A binder at this site has to cover exposed tyrosine, leucine and proline side chains while accommodating the arginines and acidic residues around them, many of which sit on loops. The target is an ATP-binding cassette domain-containing protein from Pseudomonadota, and the sequence may represent just one domain.

Target sequence: PVLREAALQLDAGAHVALRGASGAGKTTLLDERVVLIGQRPYLYAGSIADNIRLARPGASAALVEEAARRACVMEFAQALPRGLDTPLGSRGHGLSGGQAQRVALARLFLRDPGLILLDEPAAHLDAATQARVLDEVLAFAQGRTLLLATHADAVARRLPRQWMLEQGRLRELQPA

Starting minibinder, 77 residues: MRDPKKYFKIAREVVEENGFKMSDEELVDFLRHMAETGEFIDDLKMFAKAAGVSVKEAFEIARETAEAIEKELKENQ

Computed backbone of the complex, before any changes:
Amino acid sequence: PVLREAALQLDAGAHVALRGASGAGKTTLLDERVVLIGQRPYLYAGSIADNIRLARPGASAALVEEAARRACVMEFAQALPRGLDTPLGSRGHGLSGGQAQRVALARLFLRDPGLILLDEPAAHLDAATQARVLDEVLAFAQGRTLLLATHADAVARRLPRQWMLEQGRLRELQPA
Amino acid sequence: MRDPKKYFKIAREVVEENGFKMSDEELVDFLRHMAETGEFIDDLKMFAKAAGVSVKEAFEIARETAEAIEKELKENQ
Repeated sequence: PVLREAALQLDAGAHVALRGASGAGKTTLLDERVVLIGQRPYLYAGSIADNIRLARPGASAALVEEAARRACVMEFAQALPRGLDTPLGSRGHGLSGGQAQRVALARLFLRDPGLILLDEPAAHLDAATQARVLDEVLAFAQGRTLLLATHADAVARRLPRQWMLEQGRLRELQPA
Repeated sequence: MRDPKKYFKIAREVVEENGFKMSDEELVDFLRHMAETGEFIDDLKMFAKAAGVSVKEAFEIARETAEAIEKELKENQ
């Protein structure tokens, strides 16, 4: 892994934007309480609902729908003939990158982790959709620890603290 | 060493029991993501139980299995 010691310095409940992670790397954490949502989410040729349910196979349809709503999946799924039951093609063919990211984000809301690691979670979204998705992420993260990797200033400014990762070294950025 | 075809078959049985039908390539990708993220921990726990290993061992086995089967799939194209 390229990222060193970030988890060791992250206090419970801290919300931190990580700058420089694009091209600098990301960490893999093998802890059942941690969820990493990357830029290329896993998808397979099931329905949208099936793809969300991968995070919690026994989840009821109501829980899946609520997770989808919070992740702004319902916004595009409602326009589809079968809604959340719409089947996807192989490896998730049929969704834009931003739609795929929202499906993966719904998994986060369904899984309910204690530590949330997001890697460019709104990178493929238009500004209005990005704002709504980030609002839901930040609301969900209340009371939880969040590390959000982004190179977008507008996204980073949504968080109270920013860290910079350069060449495997981590430092906290100070306001001017 | 661990037999990747044995564990790949176990993984397929687990996902199919949960109602998920994946191609070989999709199951390889699933195992890799399972080993690398926390979002599929319930599936990993089911895999660990079916394989008779600890959850910690299951992370390693999933990664190794994905790598070995992916190589085999590319060689058979």

Every structure and outcome here is computed, and nothing has been measured.

In the starting model, binder F20 and M22, on the loop after helix 1, lie against target Y44. Helix 2 surrounds target Y42 with E26, D29, F30 and H33. In the following loop, binder E39 pairs with target R107 and binder F40 covers target L54, while helix 3 reaches target E32. Each edit is made to the binder, on the best design so far, and is carried forward only if it ranks better.

The first design, T37D, ranks far worse than the start. Binder T37 ends helix 2 and rests on target L36, whereas the aspartate variant cannot be placed reliably. A plausible reason is the cost of stripping water from a carboxylate beside a leucine.

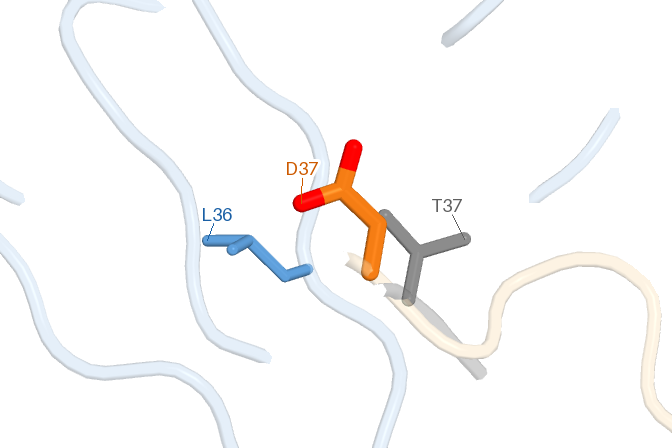
T37D overlaid on the earlier pose near target L36, with the old side chain gray, the new one orange and target residues blue. Dashes in these pictures mark polar contacts in a single prediction; a bond that most other predictions lack is treated as absent in the text.

F59M brings a predicted gain and is carried forward. In helix 4, the phenylalanine has no consistent partner, but methionine reaches target L30, perhaps because it is more flexible. Elsewhere, binder N18 adds a backbone hydrogen bond to target R53, and binder F20 and M22 pick up target D50 and L54, respectively.

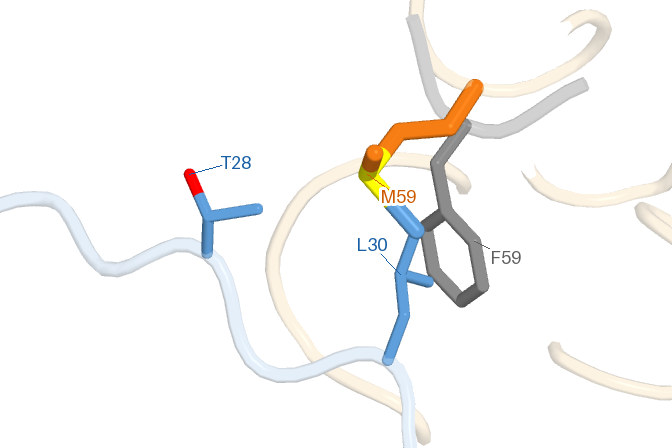
F59M with target T28 and L30.

With F30M, the modelled interface deteriorates sharply. Binder F30 projects from helix 2 onto target Y42 and L54, and without it no dependable binding arrangement emerges. Methionine is also hydrophobic, so the ring's shape and rigidity probably matter.

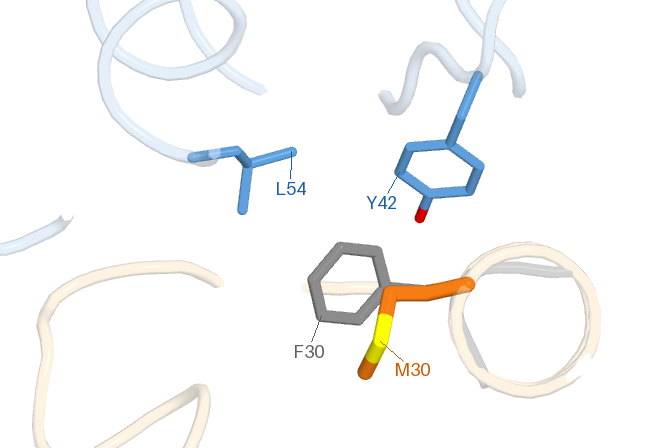
F30M superimposed on the earlier pose, with target Y42 and L54.

L27F leaves the ranking about where it was. Either side chain at this helix 2 position only grazes target Y42, so the ring has little to engage. Some contacts with target R53 and P57 disappear at no evident cost, and leucine stays.

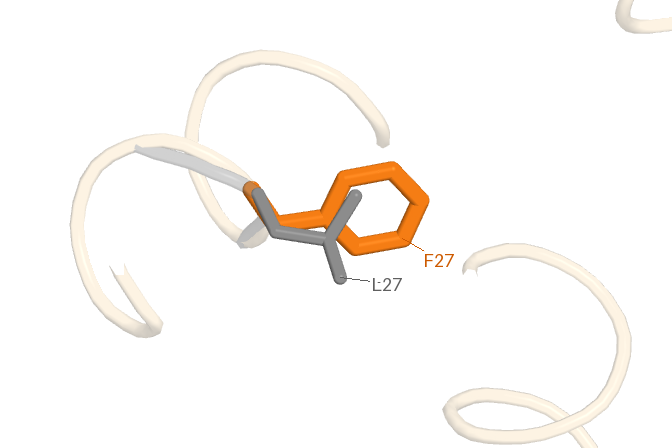
L27F, with no target residue near enough to draw.

H33Q underperforms badly in silico. The helix 2 histidine lies against target Y42, while the glutamine design finds no convincing pose. Glutamine can still form hydrogen bonds, which suggests that it is the compact ring against the tyrosine that is missed.

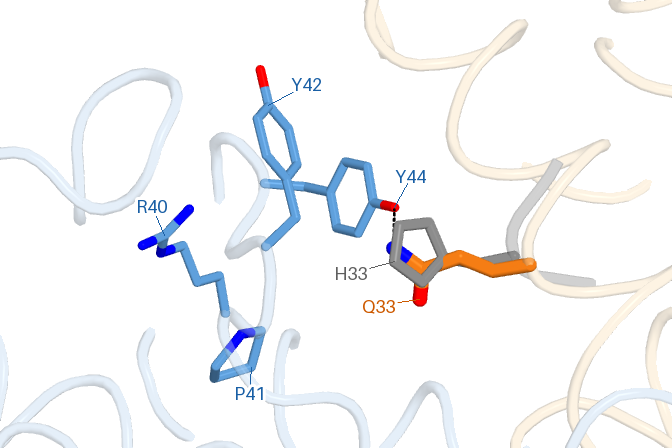
H33Q with target R40, P41, Y42 and Y44.

E36L produces a large predicted loss. This helix 2 glutamate only brushes target K26 and T27, and leucine only brushes target L36. Binder E26 meanwhile trades target R91 for S90, and binder N18 loses its bond to target R53. Removing a negative charge near a lysine may contribute, but the faint local contacts hardly explain so large a drop.

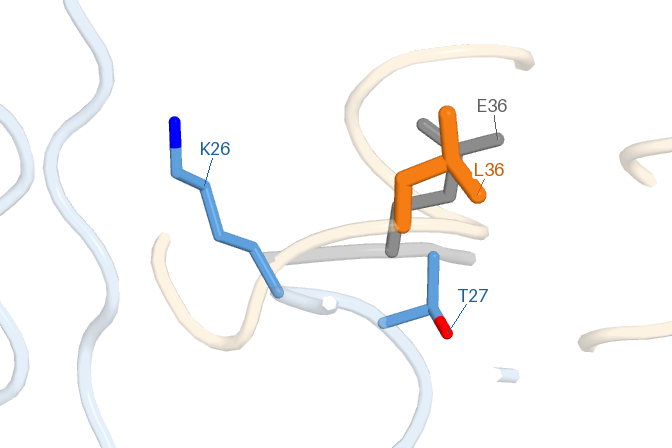
E36L beside target K26 and T27.

H33P ranks worse than the best design so far. Proline keeps the contact with target Y42, yet binder E26 loses target R91 and binder N18 loses its bond to target R53. Lacking an amide hydrogen, proline may distort helix 2 and shift its neighbours.

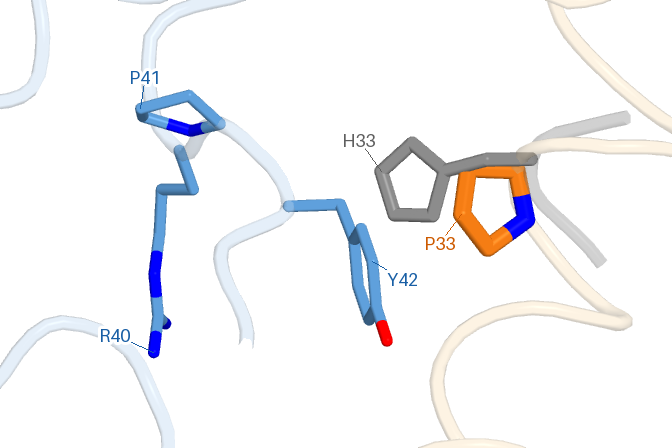
H33P with target R40, P41 and Y42.

D43L is predicted to stabilize the complex, and it joins F59M in the best design so far. The helix 3 aspartate touches target P57, while leucine covers both P57 and L54, so a nonpolar side chain seems a better match for this patch. A few packing contacts elsewhere come and go, and binder H33 gains a hydrogen bond to the backbone of target R40.

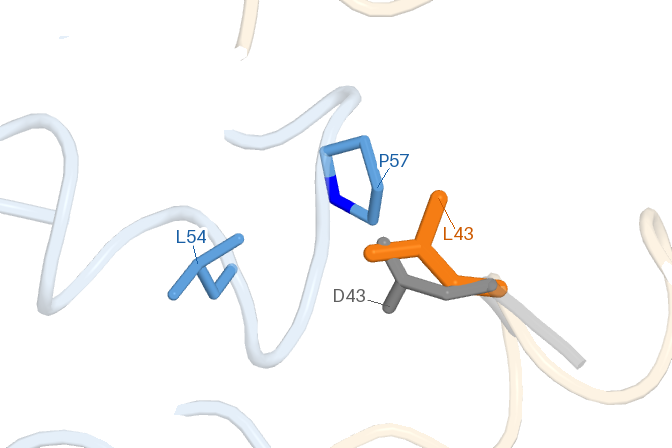
D43L with target L54 and P57.

I41Y makes no appreciable difference in silico. From helix 3, isoleucine touches target E32 and tyrosine adds target D31. Binder D42 gains a salt bridge to target R56, but binder F30 leaves target L54, so the changes may cancel.

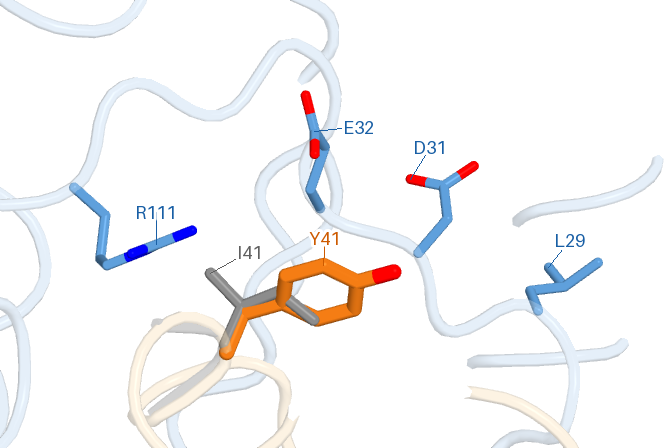
I41Y among target L29, D31, E32 and R111.

D42H is predicted to destabilize the complex. The helix 3 aspartate touches target P57 and forms a salt bridge with target R111. Histidine keeps the first contact, reaches target E32 and bonds to the backbone of target A55, but these additions apparently cannot replace the charge pair. Binder H33 also loses its bond to target R40.

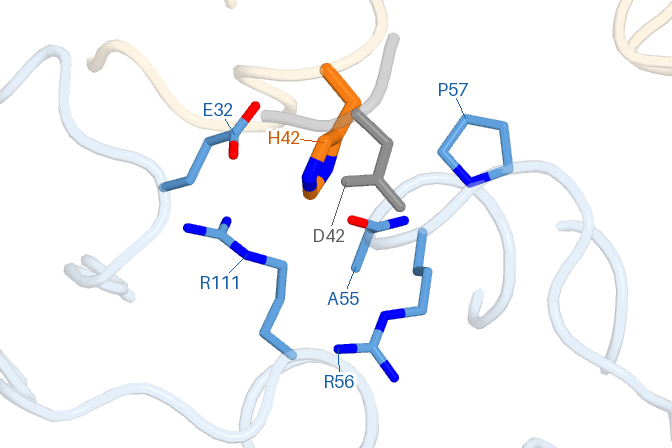
D42H with target E32, A55, R56, P57 and R111.

T37N ranks about level with the best design so far. Asparagine still rests on target L36, though the backbone-to-backbone hydrogen bond that threonine now makes there is gone. Since asparagine resembles aspartate in size, charge is the likelier problem with T37D, although the two are tried on different backgrounds.

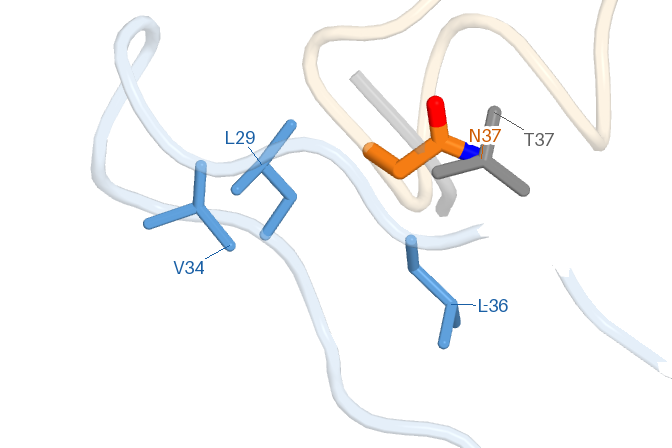
T37N near target L29, V34 and L36.

For E26F, the result is a predicted loss. Early in helix 2, the glutamate hydrogen-bonds to the backbone of target A45 and R91. Phenylalanine keeps the main-chain bond to target Y42 and spreads over target Y44, A45, S90, R91 and G92, but its ring cannot replace the carboxylate's bonds. Broader packing appears to be a poor trade.

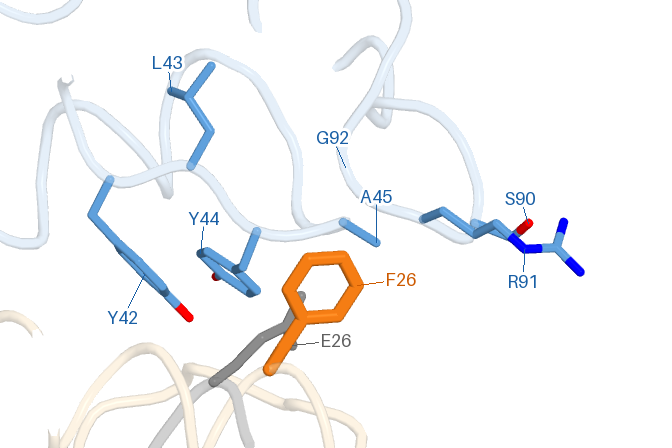
E26F with target Y42, Y44, A45, S90, R91 and G92.

F40A is roughly neutral in the ranking. The loop phenylalanine contacts target Y42, L54 and R107, whereas alanine scarcely reaches L54. New contacts from binder I41 to target R111 and binder R63 to target T28 may compensate. A well-packed residue can evidently be dispensable in the model.

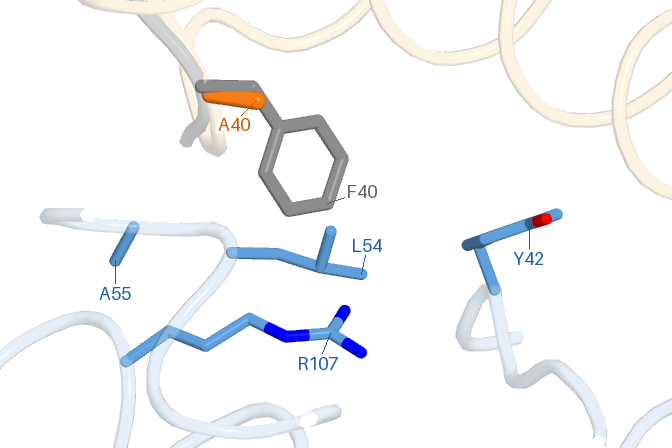
F40A with target Y42, L54, A55 and R107.

The modelled interface deteriorates with E26W. Tryptophan lies on target Y44, A45 and S90 but, like phenylalanine, gives up the bonds to the backbone of target A45 and R91. Binder M22 and D29 also come off target Y42. Both aromatic edits point to a need for a hydrogen-bond acceptor here.

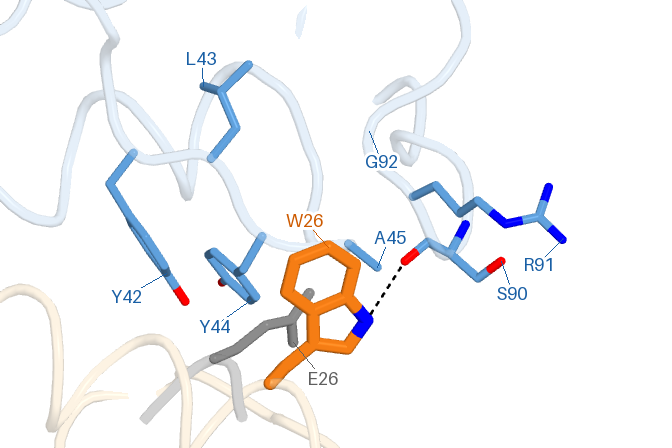
E26W beside target Y42, Y44, A45, S90 and R91.

M22R yields neither a predicted gain nor a loss. Arginine preserves this loop position's packing against target Y42 and Y44 and adds a hydrogen bond to the former. Lost bonds elsewhere, to target R40 and L36, may offset the addition.

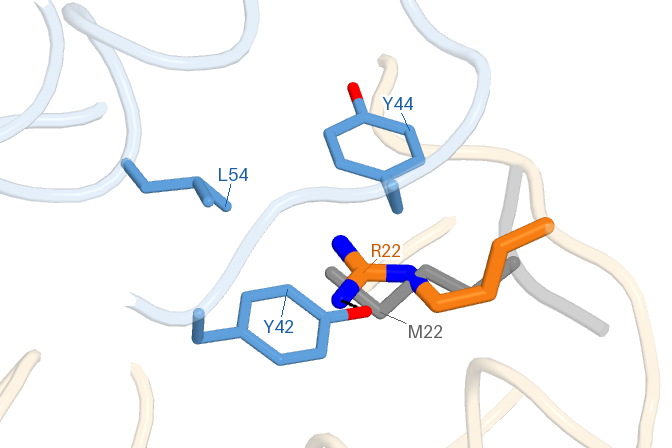
M22R with target Y42, Y44 and L54.

F40D ranks far worse. The ring's contacts with target Y42, L54 and R107 give way to a model with no trustworthy placement. Because alanine is tolerated, losing the ring is an insufficient explanation. More likely, a carboxylate is costly beside target L54, even with an arginine nearby.

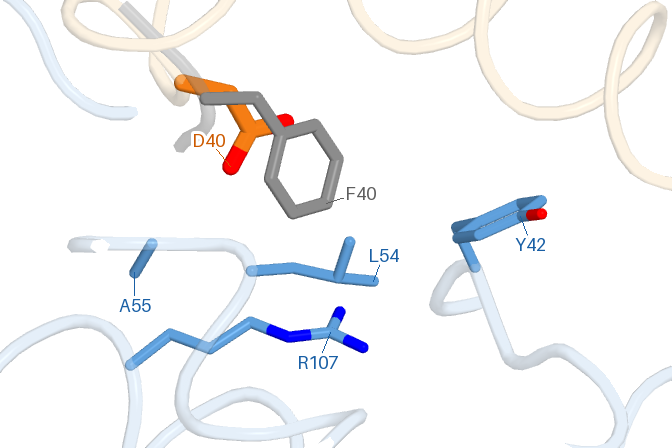
F40D overlaid on the earlier pose, with target Y42, L54, A55 and R107.

F20T performs about the same in silico and is not kept. The loop phenylalanine spans target Y44, D50, R53, L54 and P57, while threonine retains only Y44. New packing from binder K45 to target E32, and from binder V55 and M59 to target L30, may make up the difference.

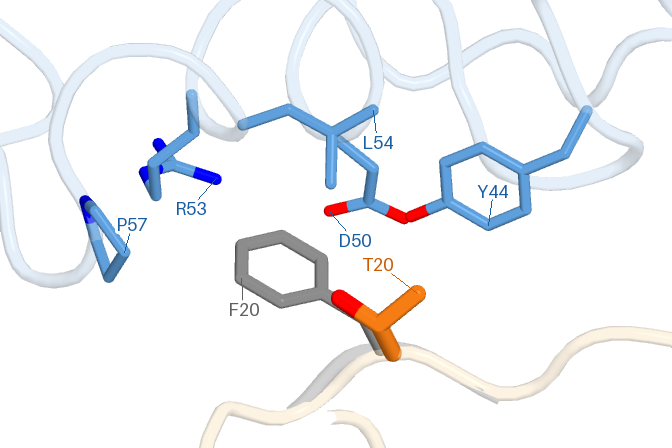
F20T with target Y44, D50, R53, L54 and P57.

The best design overall is F59M/D43L, which ranks far better than the start and has a confidently predicted interface.

Final sequence: MRDPKKYFKIAREVVEENGFKMSDEELVDFLRHMAETGEFIDLLKMFAKAAGVSVKEAMEIARETAEAIEKELKENQ

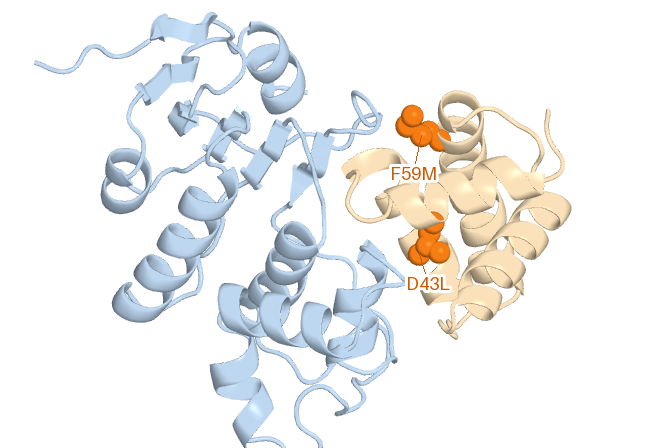
The final complex, with the target pale blue, the binder pale orange and the F59M/D43L side chains as orange spheres.

The predictions favor a binder that holds target Y42 with the rings of F30 and H33, and covers target L54 and P57 with a nonpolar residue such as leucine at binder position 43. They also favor a flexible methionine at binder position 59, which ends up against target T28 and L29. Around this core, they prefer acidic side chains with specific partners: binder E26 for the backbone of target A45 and R91, and binder D42 for target R111. Binder E36 is worth keeping near target K26, although its role is less clear. Binder D29 and E39 form modelled salt bridges to target R91 and R107, but no edit tests them.

Binder positions 20, 22, 27, 37, 40 and 41 each accept a substitution without predicted benefit. What the predictions disfavor in the binder is aspartate at 37 or 40 beside the target's leucines, aromatics at 26, methionine at 30, glutamine or proline at 33, leucine at 36, and histidine in place of the salt-bridging aspartate at 42.